Designing a minibinder against cytochrome c oxidase assembly factor 6

The target is cytochrome c oxidase assembly factor 6 from Tremellales.

Target sequence: MFGLFSSSSSSPPPTTSTNPPNKAERQACWDSRDTYFTCLTDNGVRLAGEEGKGVCEKEKEVYSRNCGKSWIDYFNKRRALELRQKATFDAASKQRDENPANVGR

Starting binder: DAEFREYIEEKEMYILDRLVQDGSSEVKEEALRILKELRRRARELGDEEAERLIRDFANHLFKKMQGNDDDATEALKEFLADQ

A model of the two together, with the target as the first chain:
């Protein structure tokens, strides 16, 4: 009679925007961010979100699952800014004359 | 100072979460207090990377708040101008 027992399958934790992430959640977010950004760089993509169909999709999905949306928005824009600043700095070091990389201004 | 930069990012993620949940003036004032303290510490440590992370985050917040004509937006503009 007793022994009818249903177990729910575990699902990945939902994205939370209400509580600060614990250390493990932060690390998972940062690791997946770094994996996605490395993939973008390896594929010559400068702007997150502009990689085109099929490029880094798995990495993007893991990143989106591990990080809150407001964090993703910040990290993506910060990467774009850092890359633009680096390009400007490198061009200035080589006596830059042209600064064509004005994306996301 | 990798630990300090991780602490900065932890506080920045906290601020983003609080602002999404509650955009009140109290939360915005708390965010500014945190940013001012982080910048003060970064300057005491001479950590230029930390100062850049703080500045980049403050710029991000300002761009999201520009449509609001409130005291917090002006205070953030002044924070960014005070190098």

Nothing here was measured: every structure and outcome is a computed prediction.

1. The first variant swaps E10A, M13A and L16Q in binder helix 1. E10 forms a salt bridge with target R26, M13 nestles among target R26, C29, W30, W71 and F75, and L16 rests on target S70, W71 and Y74. Against the starting design, our reference, the predicted loss is large. The model cannot place the binder reliably, probably because a charge pair and much hydrophobic contact vanish together.

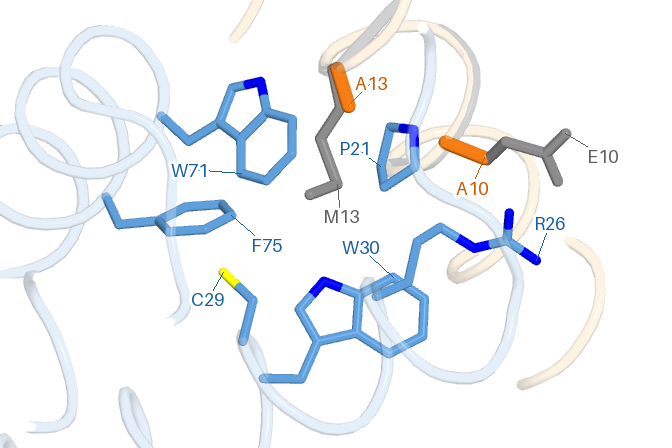
M13A and E10A overlaid on the reference pose near target R26, W30, W71 and F75, with old side chains gray, new ones orange and target residues blue. These views use one predicted model apiece and draw its polar contacts as dashes; the text goes by what most predictions agree on, which may be fewer bonds.

2. Next come M13I, D17F and L53D. Besides its packing, M13 makes a backbone hydrogen bond with target W71; D17 also hydrogen-bonds to W71, and L53, in helix 3, leans on target R78. The variant badly underperforms in silico, with no dependable pose. Branched isoleucine may fit poorly where methionine did, though any of the three swaps could be responsible.

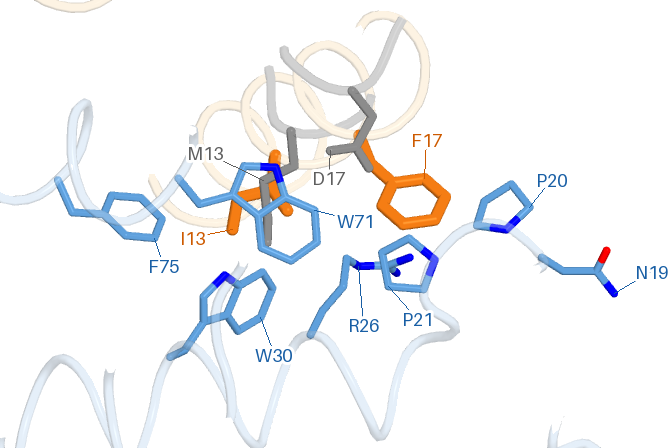
M13I and D17F near target P20, P21, W30 and W71.

3. L16E alone replaces the leucine lying against target S70, W71 and Y74. By the model, this variant is far less likely to bind. Its placement is uncertain, plausibly because burying a carboxylate against two aromatic rings strips away water without offering a countercharge.

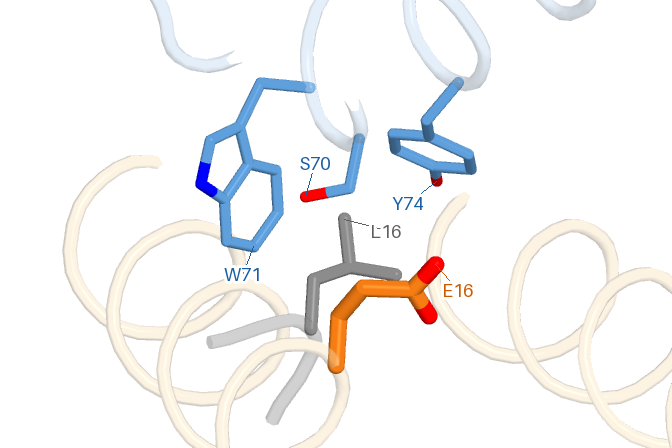
L16E beside target S70, W71 and Y74.

4. This variant combines L53I, H60F and Q83D. L53 contacts target R78, H60 contacts target D73 and Y74, and terminal Q83 has no stable partner. The result is a predicted loss. The pose shifts: F60 adds target K77, while I53 leaves R78 and only grazes Y74. Binder E12 gains a salt bridge to R78, and binder R52 trades its bridge to target E82 for contact with Q85. The rearrangement may cost more than it adds.

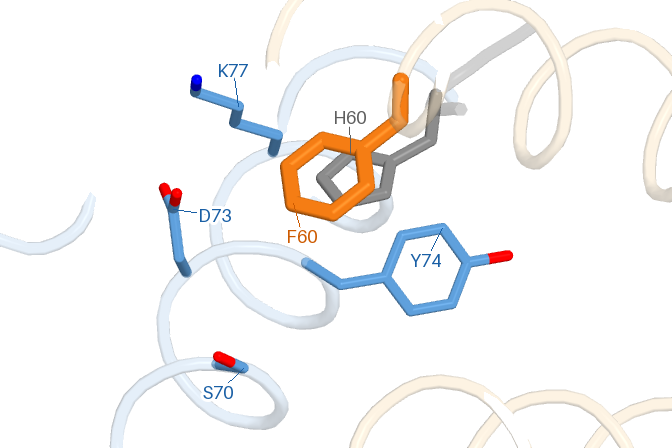
H60F with target S70, D73, Y74 and K77.

5. E9Y, E12Q and K64Y change three charged residues. E9 bridges to target R33 and R78 and touches W30 and F75, E12 hydrogen-bonds to target Y74, and K64 pairs with target D73. A large predicted loss follows, and no convincing complex forms. Removing three salt bridges at once is a likely cause.

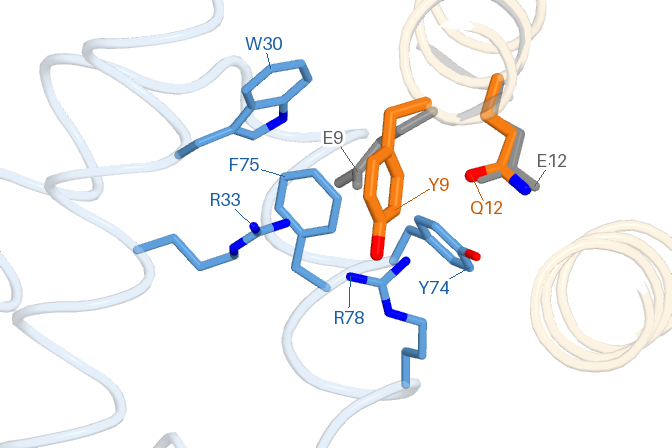
E9Y and E12Q overlaid on the reference pose near target W30, R33, Y74 and R78.

6. M13K changes only the methionine surrounded by target R26, C29, W30, W71 and F75. The variant falls far below the reference in silico and has no trustworthy pose. Lysine is similarly long and flexible, but would put a positive charge in a largely nonpolar pocket beside R26.

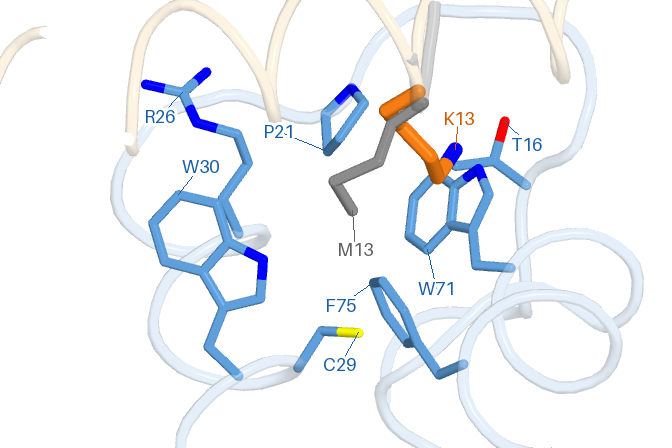
M13K overlaid on the reference pose among target R26, C29, W30, W71 and F75.

7. The swaps are E6F, E10Q and E12F, at glutamates touching target W30, R26 and Y74 respectively. The model finds binding much less likely and settles on no clear arrangement. Losing the R26 salt bridge and Y74 hydrogen bond may outweigh anything the new rings offer.

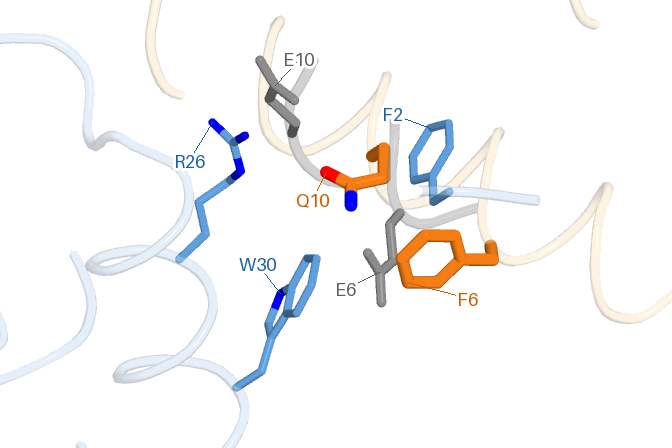
E10Q and E6F near target R26 and W30.

8. E6M, E10N and L16R alter binder contacts with target W30, R26 and the S70/W71/Y74 patch, in that order. The predicted loss is large, with the pose unresolved. A charge at position 16 is suspect, given L16E, but the R26 salt bridge is also removed.

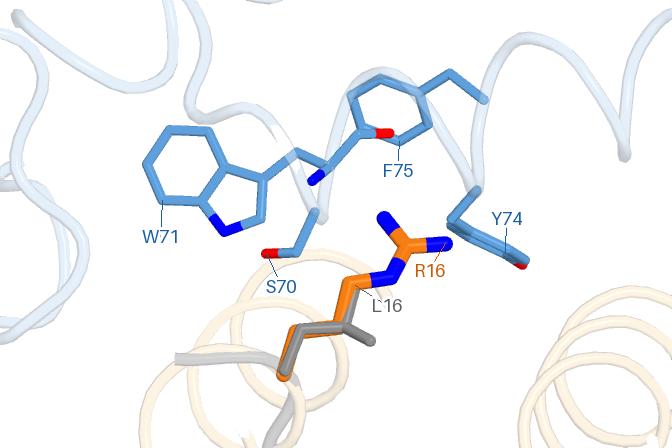
L16R overlaid on the reference pose beside target S70, W71 and Y74.

9. Here the swaps are V20A, L32V and D56E. V20 brushes target S70, L32 in helix 2 makes no lasting target contact, and D56 sits on target L81 near the like-charged E82. This variant underperforms in silico. The new residues keep the same contacts, but binder L16 loses target Y74, suggesting looser packing.

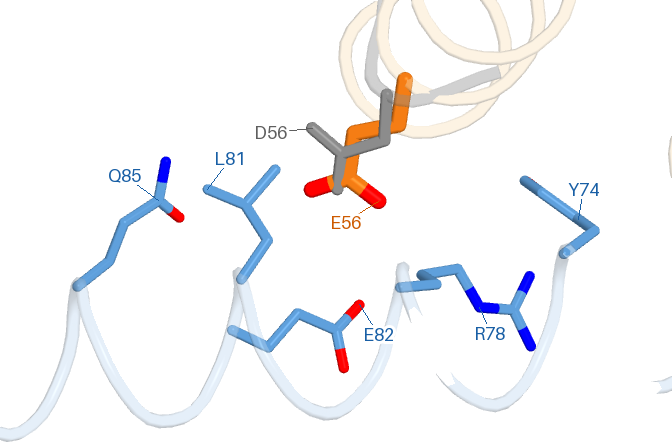
D56E near target R78, L81 and E82.

10. D17G removes the side chain that packs against and hydrogen-bonds to target W71. Binding becomes far less likely by the model, which finds no reliable pose. Glycine cannot replace that contact and may also destabilize helix 1.

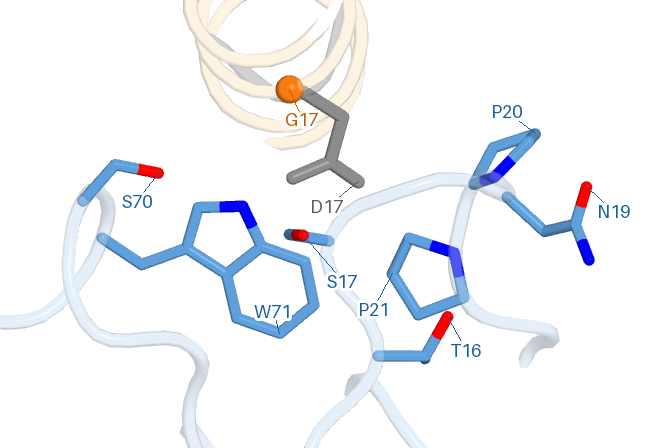
D17G overlaid on the reference pose near target P20, P21 and W71.

11. L53R replaces the leucine resting on target R78. The variant outperforms the reference in silico and takes its place. R53 still packs on R78 despite their like charges. Elsewhere, binder E9 and D17 lose their hydrogen bonds to target W30 and W71, and binder R52 loses its bridge to target E82. Arginines can stack, but these contacts do not explain the gain.

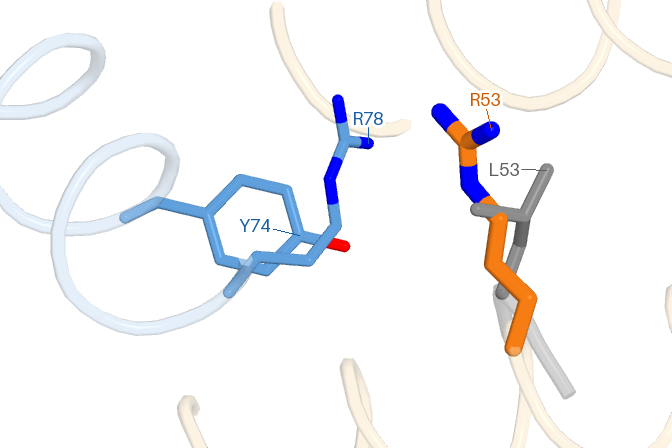
L53R beside target Y74 and R78.

12. D17I swaps an aspartate that, in the new reference, simply packs on target W71. The outcome is a large predicted loss, without a credible pose. Together with D17G, this suggests that the site prefers a small polar side chain to either none or a bulky hydrophobic one.

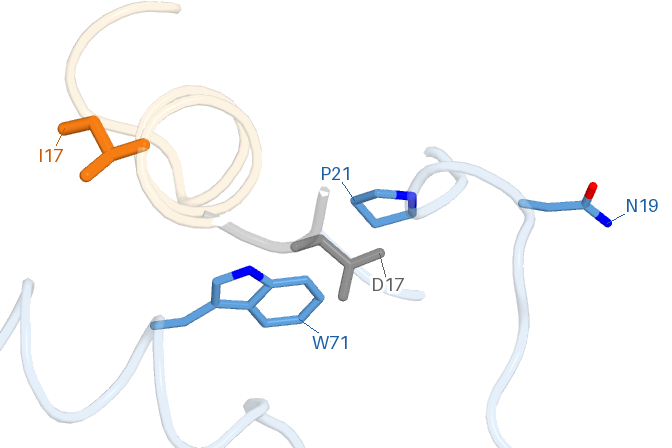
D17I overlaid on the reference pose near target N19, P21 and W71.

13. E9D, V20D and H60F come together. E9 bridges to target R33 and R78 and packs on W30 and F75, V20 skims target S70, and H60 meets target D73 and Y74. The variant is less likely to bind, by the model. D20 still only skims S70 and F60 adds target K77, while D9 loses R33 and F75. Aspartate's shorter reach may be the cost.

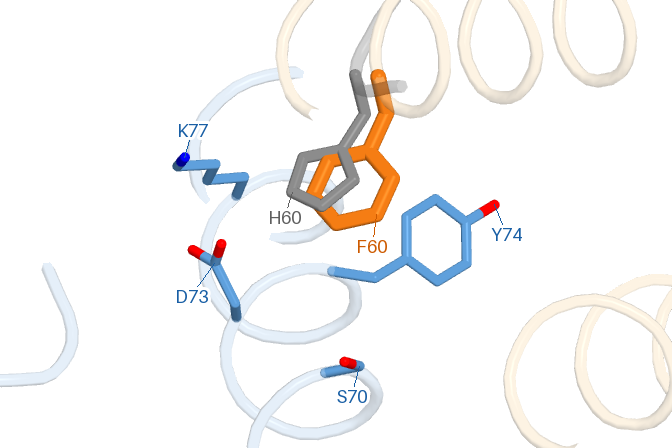
H60F beside target D73, Y74 and K77.

14. This variant carries D17S, V20D and D56H, at residues touching target W71, S70 (lightly) and L81. It brings a predicted gain and becomes the reference, retaining R53. Binder S17 hydrogen-bonds to W71 and packs on target P20, D20 hydrogen-bonds to S70, and H56 spans target Y74, R78 and L81. Binder M13 and R18 also pick up target P21 and P20, respectively. A closer fit against this loop and the target helix may explain it, but no swap earns the credit alone, and V20D also appeared in variant 13.

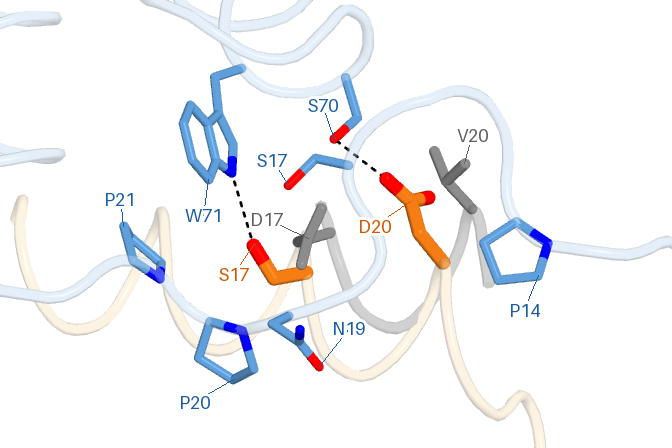
D17S and V20D near target P20, P21, S70 and W71.

15. Next are E9D, S17I and R53M. Binder E9 pairs with target R33 and R78, binder S17 engages target P20 and W71, and R53 lies against R78. In silico the variant underperforms severely, leaving its placement in doubt. Isoleucine at 17 already fared poorly alone, making it a likely contributor.

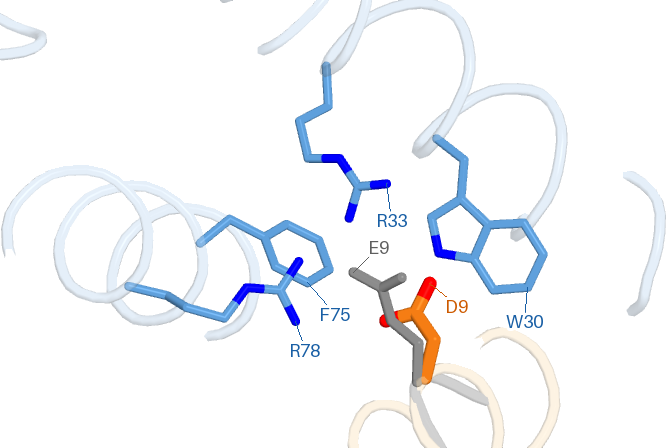
E9D overlaid on the reference pose near target W30, R33, F75 and R78.

16. E9D now joins E49R and H60F. E9 holds both target arginines, R33 and R78; E49 has no steady partner; H60 touches target Y74. The predicted loss is large. D9 again loses target R33 and F75, R49 finds no partner, and F60 adds target D73 and K77. Binder M13 loses its backbone hydrogen bond to target W71, and R53 its packing on R78, suggesting a disturbance across both helices.

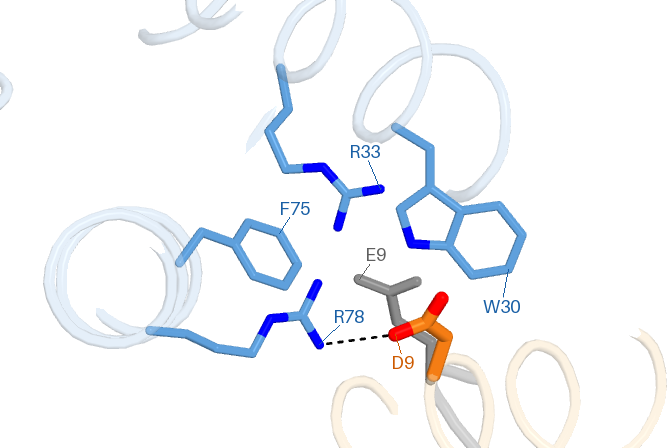
E9D with target W30, R33, F75 and R78.

17. L80I changes a helix 4 residue with no persistent target contact. The variant performs about the same in silico, and the reference stays. I80 also lacks target contacts, as expected for a conservative swap away from the interface.

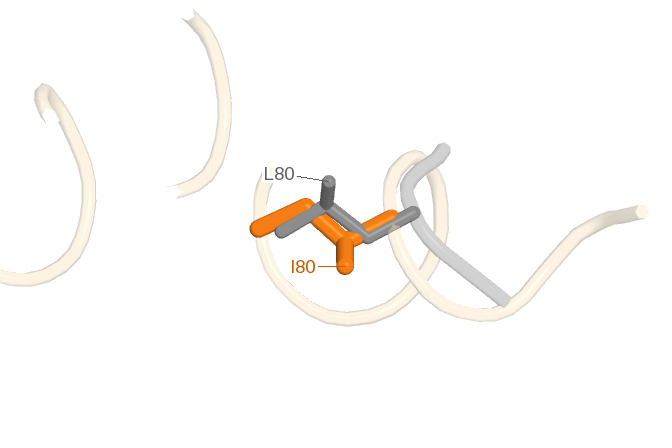
L80I, with no target residue close enough to draw.

18. Q21A is combined with E49R and H60F. Q21 hydrogen-bonds to target N19 and the backbone of T18, E49 has no regular partner, and H60 rests on target Y74. The model rates binding as less likely. A21 still touches T18 but loses both hydrogen bonds, which may matter even though binder D20 gains one to target S17. R49 remains unpaired. F60 again reaches target D73 and K77, so extra contacts alone do not ensure a gain.

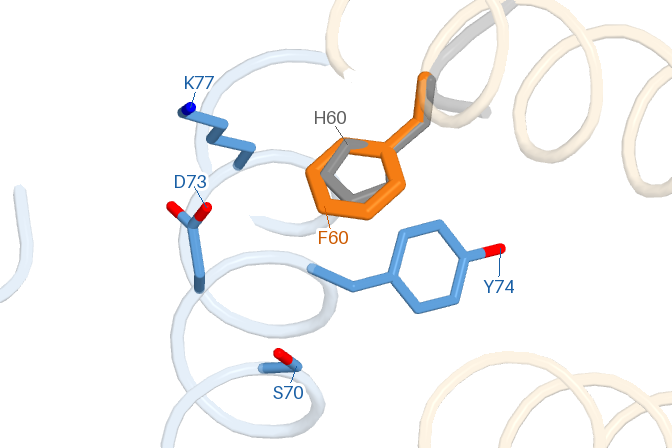
H60F near target S70, D73, Y74 and K77.

19. E12W, Y14H and Q21E all lie in helix 1. E12 hydrogen-bonds to target Y74 and bridges to R78, Y14 packs on target P20, and Q21 holds target T18 and N19. The variant shows a large predicted loss and no well-defined pose. Tryptophan may crowd Y74 while giving up the salt bridge, though the swaps cannot be separated.

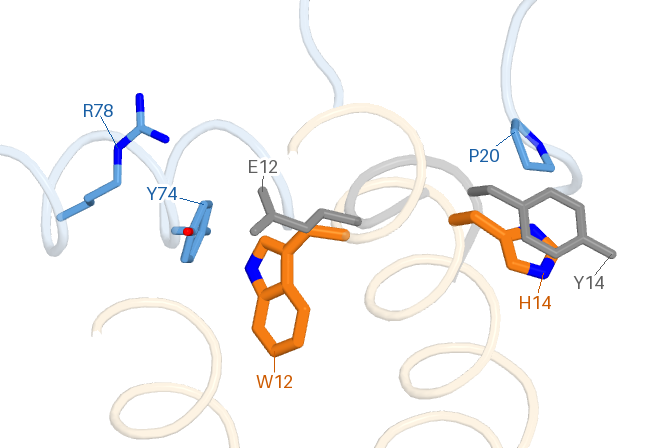
E12W and Y14H near target P20, Y74 and R78.

The best design is variant 14, carrying D17S, V20D, L53R and D56H. It far outperforms the start in silico, and its interface is confidently predicted.

Final binder: DAEFREYIEEKEMYILSRLDQDGSSEVKEEALRILKELRRRARELGDEEAERRIRHFANHLFKKMQGNDDDATEALKEFLADQ

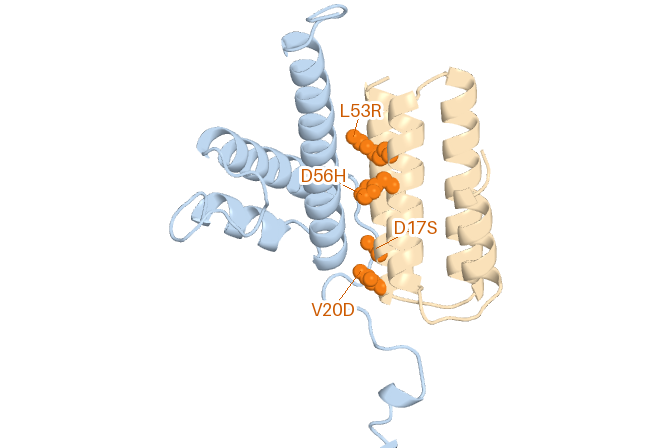
The final complex, with the target pale blue, the binder pale orange and side chains that differ from the start as orange spheres.

The predictions favor a helix 1 built around binder M13 and L16, whose nonpolar side chains cover the target's aromatic surface of W30, W71, Y74 and F75. Binder position 17 appears to need a small polar residue beside target W71, with serine in the best design. Glutamates at binder 9, 10 and 12 pair with target R33, R26 and R78, while binder D20 hydrogen-bonds to target S70, and binder Y14, R18 and Q21 hold the target's T18–P20 loop. In helix 3, the predictions favor arginine at 53 against target R78, with H56, F57 and H60 gathered around target Y74.

The clearest things to avoid, each a predicted loss on its own, are lysine at 13, glutamate at 16, and glycine or isoleucine at 17. Removing or shortening the helix 1 glutamates and placing phenylalanine at 60 also accompany predicted losses, though only in combination with other swaps.